Researcher: The target is a bacterial polymerase beta nucleotidyltransferase domain-containing protein: MTPQHYPEDQLKADILSIAKKHFDLLTTKIFIFGSRATDKGDDRSDIDLGIESNPPISLDSLQKFKEELDNLNTLYTIDVVNFNQVSSEFNKVASQKKIYLN

The starting nanobody, numbered sequentially rather than by an antibody scheme, is: EVQLQESGGGLVQAGGSLRLSCAASGRTSSIITIGWFRQAPGKEREFVAEISWSSGSTYYADSVKGRFTISRDNAKNTVYLQMNSLKPEDTAVYYCAADALDSRRGLYWGQGTQVTVSS

Folding the sequences together gives this model.
């Protein structure tokens, strides 16, 4: 049978493993939003990953997180958005559905 | 895409001041956060300061708090780093960096501007 791309549960676990290195997951929430939060099985959709944290994460932690995500061997582009810093207009649209990983 | 161009680096005596500029162009409406990193010879790049594009909230590395101020001029799409009470250990290449909605697996980076603080 054909070899398969791993289930999203594997990708979620790998994302959280990386996140633990850069954030305190007790104070930082990581979630999927956008088309992937409302739709499944679209092999061409980017994965939109959001971060909310109190205290807010720094640009330094974000940069390191993004770099390590780039090392994952995945077919998809993972876009990361720091929701603490987005405009209120973006937040309204993007927050319609979130699927939290932690 | 976002392009970043630093300016304002140079040679300055300890105790002096210098103002760096970072001009953003391209899809600047996609910028979420913009800030400064620096890298001294033989050291890893380190965070200096950042400002939220929309809210203006700021955050500073401990090593520069009270001496450096980051600000934004909305009309010019430009971010400034005012550096006061400069020390020789502030000598580095200073890089502007931005996180944007369309920045895929990283940040947008400028080419850097050299700051040299002599004693």
């Amino acid at each position: 049978m054909t070899p398969q791309h791993y289930p999203e549960d594997q990708l979620k676990a790998d994302i959280l493993s990386i996140a633990k290195k850069h954030f305190d997951l007790l104070t930082t929430k990581i979630f999927i939003f956008g088309s992937r939060a409302t739709d499944k099985g679209d092999d061409r959709s980017d994965i939109d990953l959001g971060i909310e944290s109190n205290p807010p994460i720094s640009l330094d932690s974000l940069q390191k997180f993004k770099e390590e995500l780039d090392n994952l061997n995945t077919l998809y582009t993972i876009d990361v958005v720091n929701f603490n810093q987005v405009s209120s207009e973006f937040n309204k649209v993007a927050s319609q559905k979130k699927i939290y990983l932690n | 895409e976002v392009q970043l161009q630093e300016s304002g680096g140079g040679l300055v005596q300890a105790g002096g001041s210098l103002r760096l500029s970072c001009a953003a162009s391209g899809r600047t409406s996609s910028i979420i956060t913009i800030g400064w990193f620096r890298q001294a010879p033989g050291k890893e790049r380190e965070f200096v300061a950042e400002i939220s594009w929309s809210s203006g909230s700021t955050y500073y590395a401990d090593s520069v708090k009270g001496r450096f101020t980051i600000s934004r001029d909305n009309a010019k799409n430009t971010v400034y780093l005012q550096m006061n009470s400069l020390k020789p250990e502030d000598t580095a290449v200073y890089y502007c960096a931005a996180d944007a909605l369309d920045s895929r697996r990283g940040l947008y980076w400028g080419q850097g501007t050299q700051v040299t603080v002599s004693s």

Modeller: Every structure and outcome here is a computer prediction, with no laboratory measurement behind it.

Researcher: The first variant is D99V/S103K, in the binder's CDR3. D99 rests against target L62 and forms a salt bridge with target K66, which S103 also hydrogen-bonds. What happens?

Modeller: That is expected to hurt badly, and no reliable complex emerges. Removing a negative charge and adding a positive one beside the lysine is a plausible cause, though either substitution could be responsible.

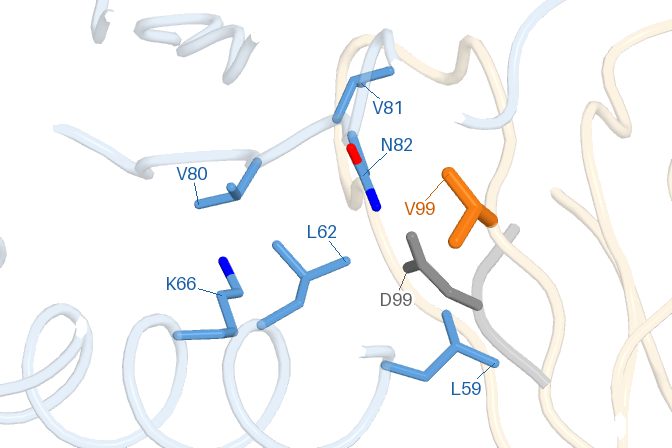
Binder substitution D99V near target L62, K66 and V81, with the old side chain gray, the new one orange and target residues blue. Dashes in these pictures mark polar contacts in a single prediction; some don't hold up in repeat predictions, and the text doesn't count them.

Researcher: What about S52Q/D99R? In CDR2, S52 hydrogen-bonds to target Q85, while D99 pairs with target K66.

Modeller: This pair is also expected to hurt greatly, leaving the binding geometry uncertain. Arginine may repel the lysine that aspartate attracted, but its effect can't be separated from the longer side chain at binder position 52.

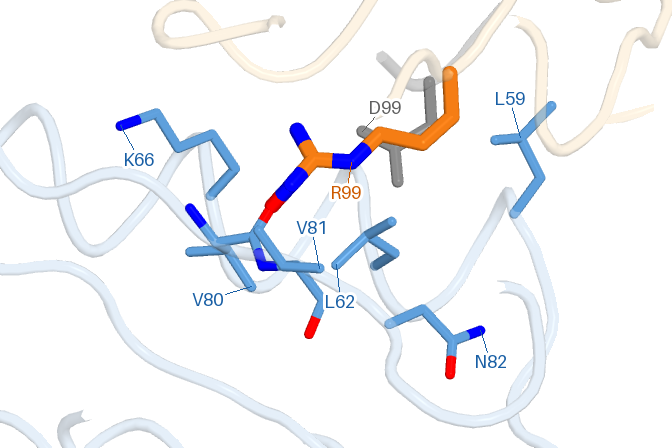
Binder substitution D99R near target L62, K66 and V81.

Researcher: E50Y/S55A changes CDR2. E50 lies against target S58 and L59 and hydrogen-bonds to the L59 backbone; S55 only grazes target Q85.

Modeller: Expect it to hurt severely. With no trustworthy pose, I can only infer that tyrosine is a poor replacement for a carboxylate accepting a backbone hydrogen bond. S55A could contribute too.

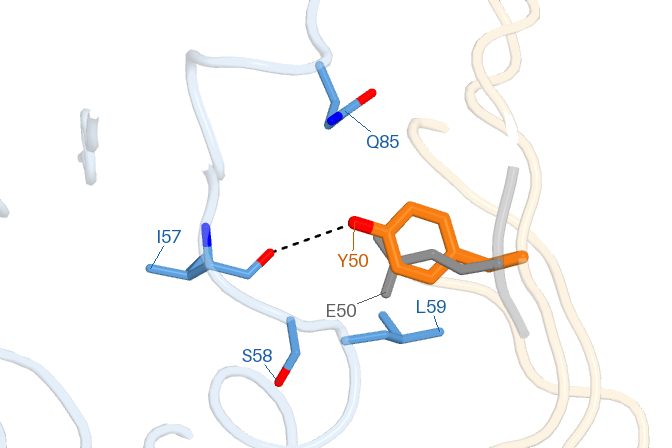
Binder substitution E50Y beside target I57, S58, L59 and Q85.

Researcher: And S103L/G106P? Both original CDR3 residues hydrogen-bond to target K66 through their backbones, and S103 uses its side chain too.

Modeller: They are expected to hurt heavily together, and the nanobody finds no dependable placement. Leucine lacks serine's hydroxyl and proline restricts the backbone, so either might disturb the loop around that lysine.

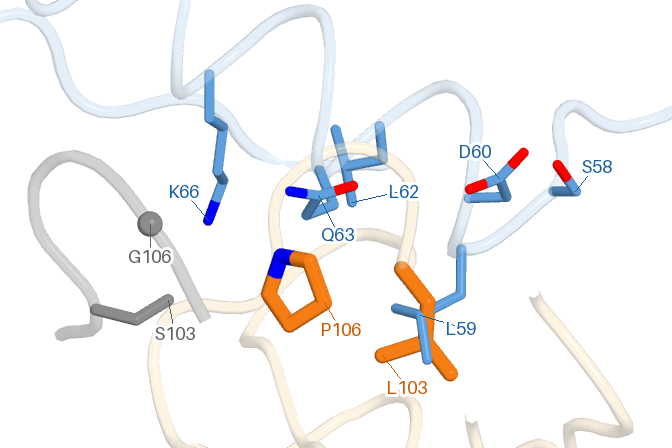
Binder substitutions S103L/G106P, overlaid on the earlier pose near target L62, Q63 and K66.

Researcher: How does Y59Q/R105Y fare? The binder's Y59, in CDR2, leans on target S58. R105, in CDR3, lies against target D70 and forms a salt bridge with it.

Modeller: This is expected to help, and it becomes the template, the design that further substitutions build on. Binder Q59 hydrogen-bonds to the backbone of target I57, Y105 keeps contact with target D70 without the charge pairing, and binder S54 now meets target S87. The amide's new bond or the ring's broad surface could explain the gain.

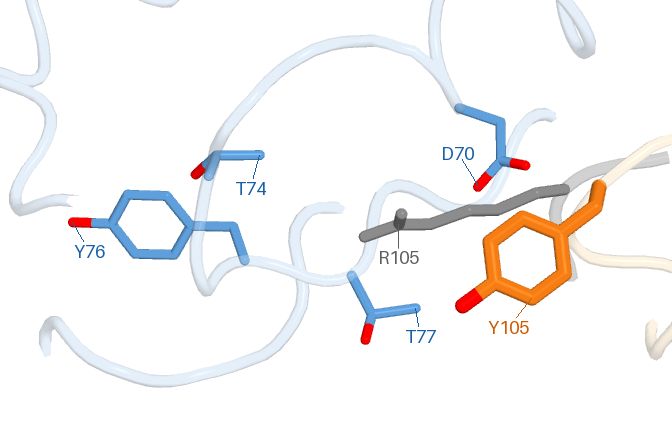
Binder substitution R105Y among target D70, T74, Y76 and T77.

Researcher: On that template, what about E50L/L107W? E50 bonds to the target's L59 backbone, and L107 in CDR3 touches target L59 and Q63.

Modeller: The combination is expected to hurt a great deal and yields no convincing complex. Leucine cannot make glutamate's hydrogen bond, and tryptophan may be too bulky, but neither is tested alone.

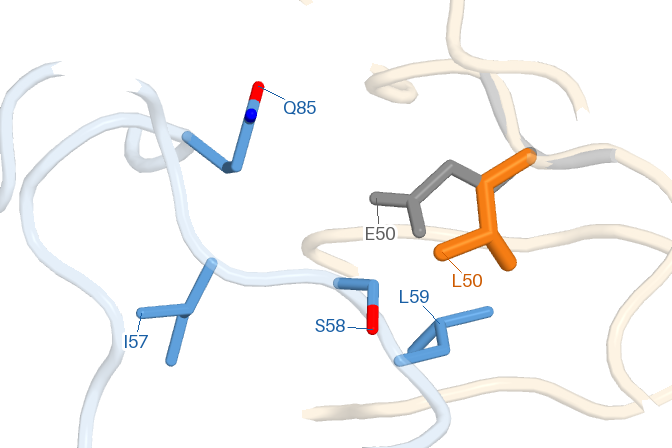
Binder substitution E50L, overlaid on the earlier pose beside target I57, S58 and L59.

Researcher: Take S52N by itself. The serine hydrogen-bonds to target Q85.

Modeller: It is expected to hurt. Asparagine engages both the side chain and backbone of target Q85, yet binder S54 loses its own bond to that backbone and its contact with target S87. The larger residue seems to gain contacts at its neighbor's expense.

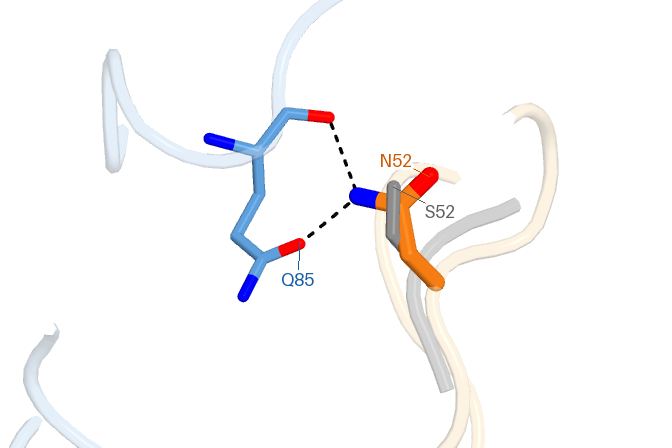
Binder substitution S52N beside target Q85.

Researcher: What does S103Y do, replacing the serine that hydrogen-bonds to target K66?

Modeller: Even alone, it is expected to hurt sharply. The tyrosine makes no consistent contact with the target. Its hydroxyl sits much farther from the backbone than serine's, probably too far out to serve the lysine.

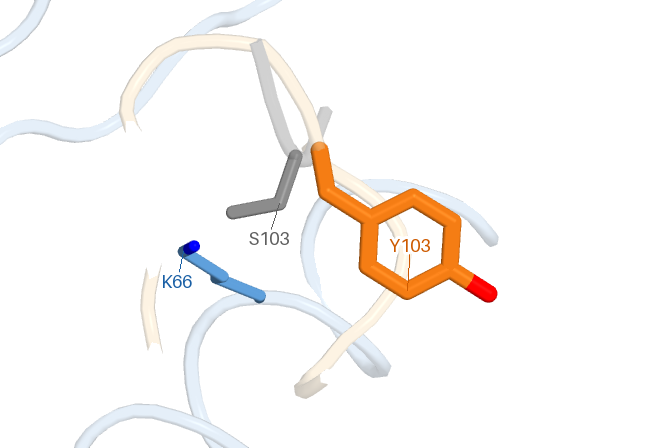
Binder substitution S103Y near target K66.

Researcher: I34Y is in CDR1, where the isoleucine just brushes target L59. What is the prediction?

Modeller: Essentially no change is expected, so the template keeps isoleucine. Tyrosine is just as marginal to target L59, and binder S54 slips off target S87. This side chain appears to contribute little to the interface.

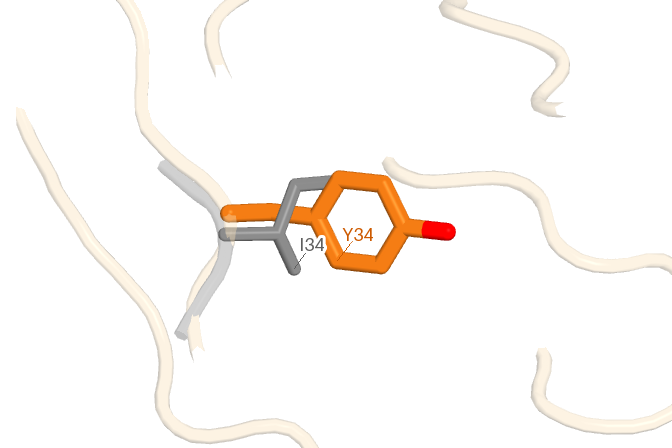
Binder substitution I34Y, with no target residue close enough to be drawn.

Researcher: And G106Y? The glycine's backbone hydrogen-bonds to target K66.

Modeller: Tyrosine here is expected to hurt drastically, with no credible pose resulting. Glycine may allow a close approach or a backbone turn that a bulky residue cannot.

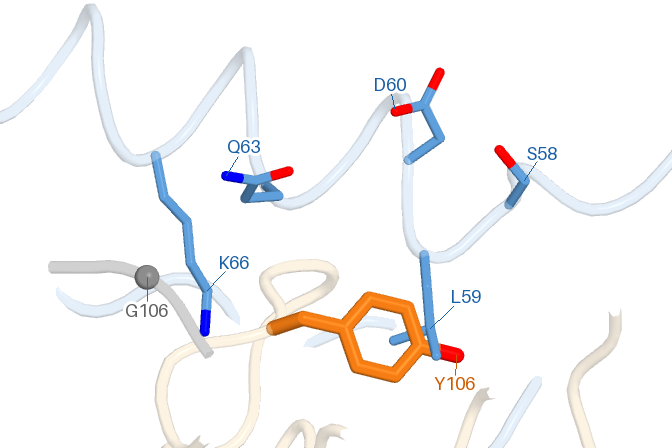
Binder substitution G106Y, overlaid on the earlier pose near target L59, Q63 and K66.

Researcher: S103D puts an acid in place of the serine bonded to target K66. How does that go?

Modeller: It is expected to hurt, though less than tyrosine. The aspartate doesn't pair with the lysine and only skims target D79, while binder I32 and S54 lose target V86 and S87, respectively. Serine's compact, neutral hydroxyl seems to fit better than either a charge or a ring.

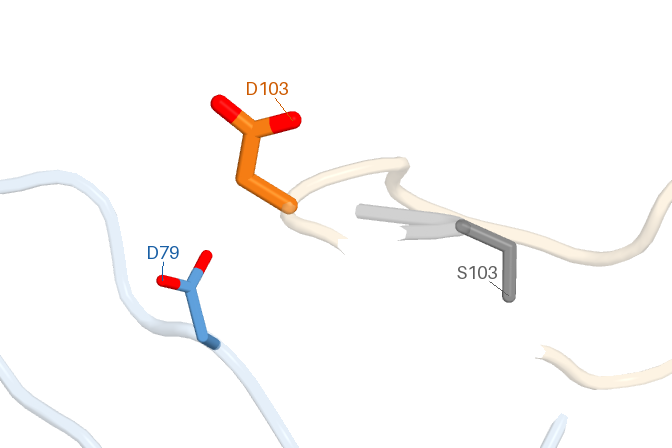
Binder substitution S103D near target D79, with the old binder overlaid on the new pose.

Researcher: D99G/R104I changes CDR3 again. D99 contacts target L62 and K66, and R104 rests on T77 in a target strand.

Modeller: The pair is expected to hurt substantially, and its placement is unreliable. Every variant so far that removes D99 fares this way, suggesting its salt bridge matters, but each carries another substitution.

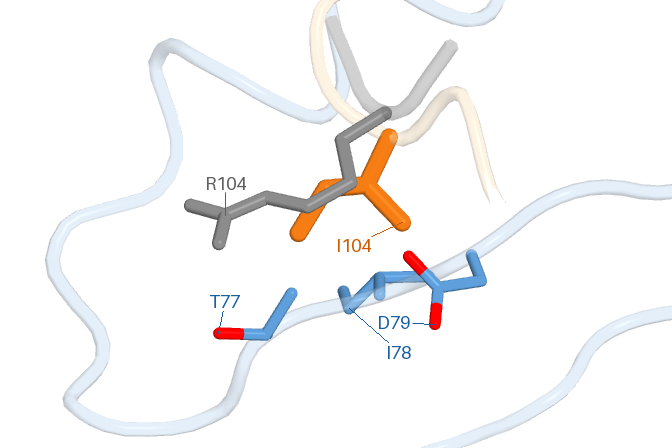
Binder substitution R104I, overlaid on the earlier pose beside target T77, I78 and D79.

Researcher: What about L101D/R104T? In CDR3, L101 nestles against target V81 and F90, and R104 against target T77.

Modeller: These are expected to hurt considerably. D101 touches target V86 instead, and T104 hardly reaches target V81. Binder I32 loses target V86, and S54 loses target Q85 and S87. A charge probably suits that hydrophobic patch poorly, although R104T may share the blame.

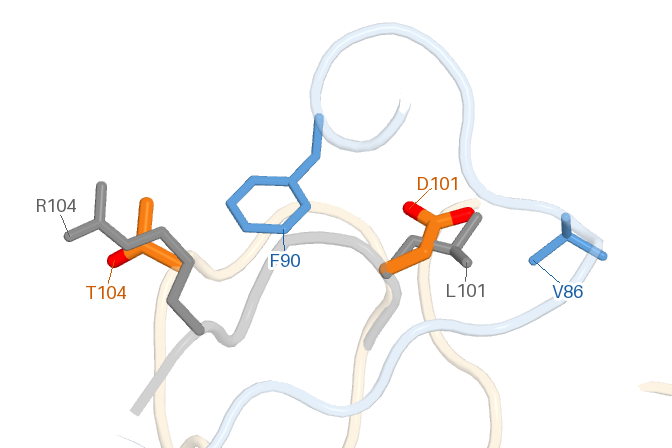
Binder substitutions L101D/R104T near target V86 and F90, with the old binder overlaid on the new pose.

Researcher: And L101P alone, replacing that same leucine on target V81 and F90?

Modeller: It too is expected to hurt, though less severely. Proline retains target V81 but loses F90, and binder I32 comes away from target V86. The patch seems to need a hydrophobic side chain with leucine's reach.

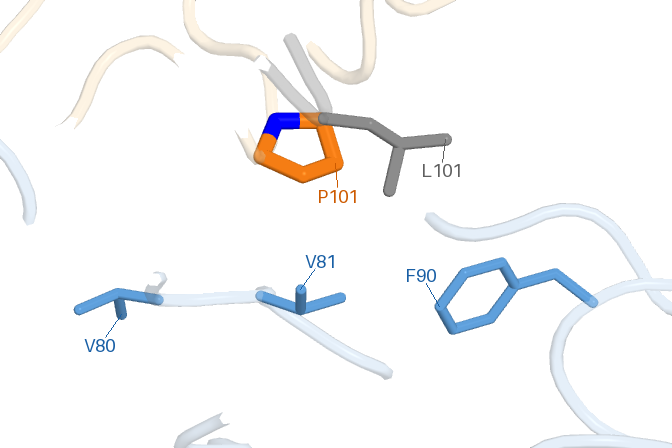
Binder substitution L101P beside target V80, V81 and F90.

Researcher: What happens with L107F? The leucine sits against L59 and Q63 on a target helix.

Modeller: Phenylalanine is expected to help and joins the template. It keeps those contacts and extends to target L62 and K66, probably covering the helix's nonpolar surface more fully. Binder F47 gains target L59, and Y105 gains target L69. The binder's R104 backbone now bonds to target K66, while the S103 backbone lets go.

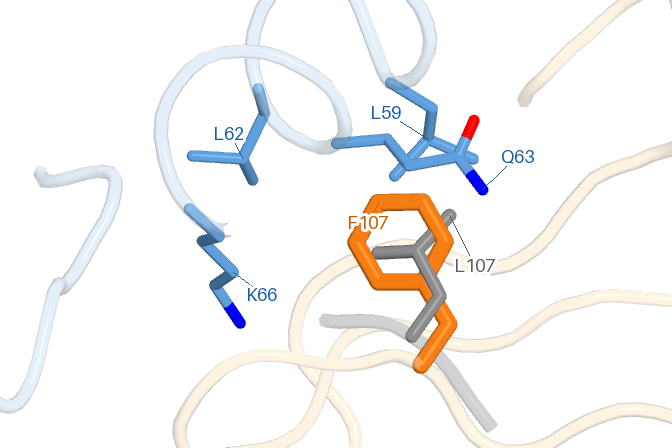
Binder substitution L107F against target L59, L62, Q63 and K66.

Researcher: G35Q is in CDR1, where the glycine makes only glancing contact with target L59. What follows?

Modeller: It is expected to hurt badly, and no well-defined complex forms. The original contact doesn't explain so large an effect. Glycine may simply leave room for the target's leucine or for neighboring binder side chains.

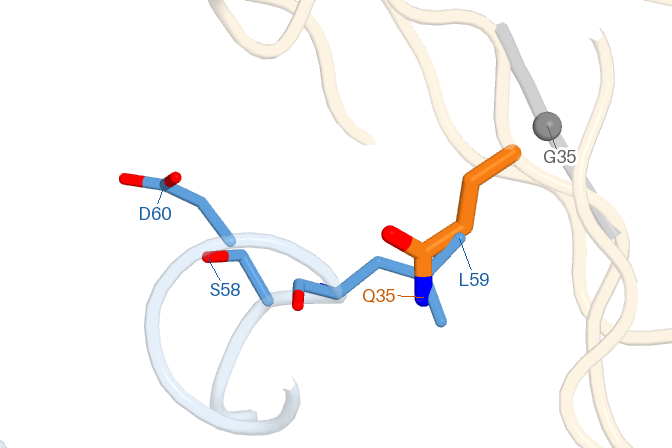
Binder substitution G35Q, overlaid on the earlier pose near target S58, L59 and D60.

Researcher: How about R104H? In the current template, the arginine forms salt bridges with target D46 and D79, touches and hydrogen-bonds to target T77, and bonds to target K66 through its backbone.

Modeller: Histidine is expected to help, so it is carried forward. It keeps the backbone bond and hydrogen-bonds to target D79, while the salt bridges and T77 contacts disappear. The contacts alone don't explain the gain; perhaps a shorter, less flexible polar side chain fits this strand more easily.

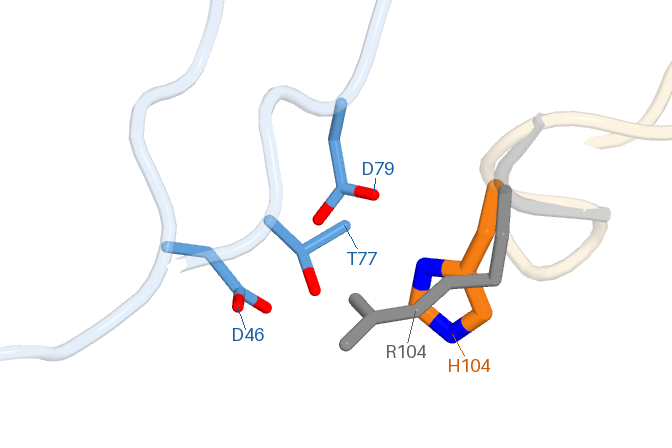
Binder substitution R104H near target D46, T77 and D79.

Researcher: And G106T, at the glycine whose backbone bonds to target K66?

Modeller: Threonine is expected to hurt greatly. It scarcely meets the lysine, binder H104 loses its backbone bond there too, and Y105 comes off target T77 and I78. Since both threonine and tyrosine fare poorly, the loop probably depends on glycine's small size or backbone freedom.

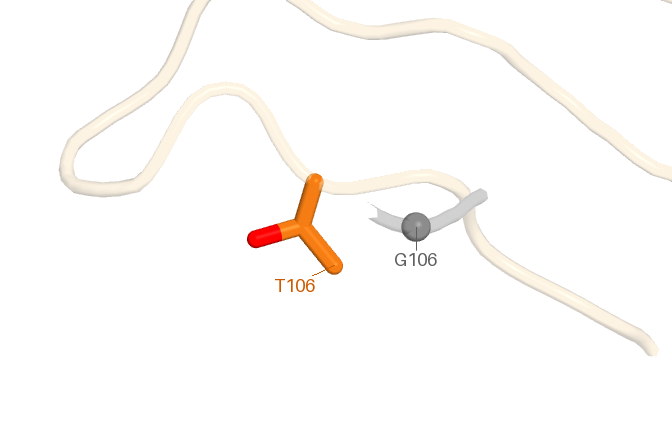
Binder substitution G106T, with the old binder overlaid on the new pose and no target residue close enough to be drawn.

Researcher: Which design comes out best overall?

Modeller: The one carrying Y59Q/R104H/R105Y/L107F. It is predicted to be far better than the starting nanobody, with a confidently modelled interface. Its sequence is: EVQLQESGGGLVQAGGSLRLSCAASGRTSSIITIGWFRQAPGKEREFVAEISWSSGSTQYADSVKGRFTISRDNAKNTVYLQMNSLKPEDTAVYYCAADALDSHYGFYWGQGTQVTVSS

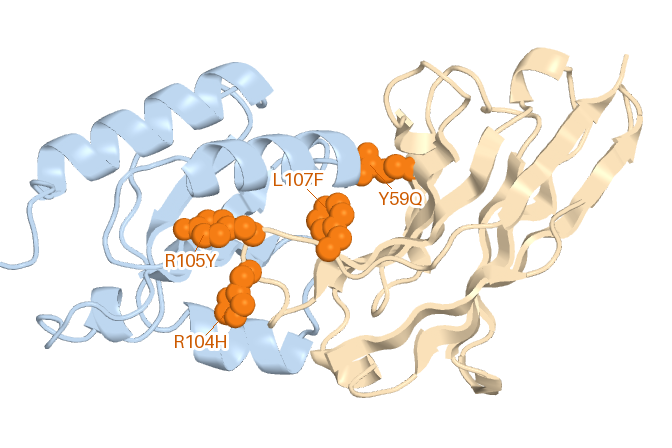
The whole final complex, with the target pale blue, the binder pale orange and side chains that differ from the start as orange spheres.

Researcher: So what does this target want from a binder?

Modeller: The predictions favor nonpolar cover for the target helix carrying L59 and L62, supplied by binder T33, framework F37 and F47, and a phenylalanine at 107. Target K66 is the polar hub, held by the binder's acidic D99, the small hydroxyl of S103 and the backbones of H104 and G106. Target V81 and F90 suit a hydrophobic residue such as leucine at binder 101.

Along the target's strand, histidine is favored over arginine at binder 104, facing target D79. Binder Y105 spans target L69, D70, T77 and I78. In CDR2, polar side chains meet the target's backbone: binder E50 at target L59, binder Q59 at target I57, and binder S54 at target Q85, with a small serine at 52 alongside. The evidence for binder E50, Q59, D99 and Y105 is less direct, because those positions only change in pairs.

The predictions argue against replacing the binder's glycines at 35 and 106, putting bulk or charge at 103, enlarging 52, or giving up leucine's hydrophobic reach at 101. They also caution against judging a residue by its own contacts: here, a substitution can add bonds while unseating a neighbor, or give up salt bridges and still be expected to help.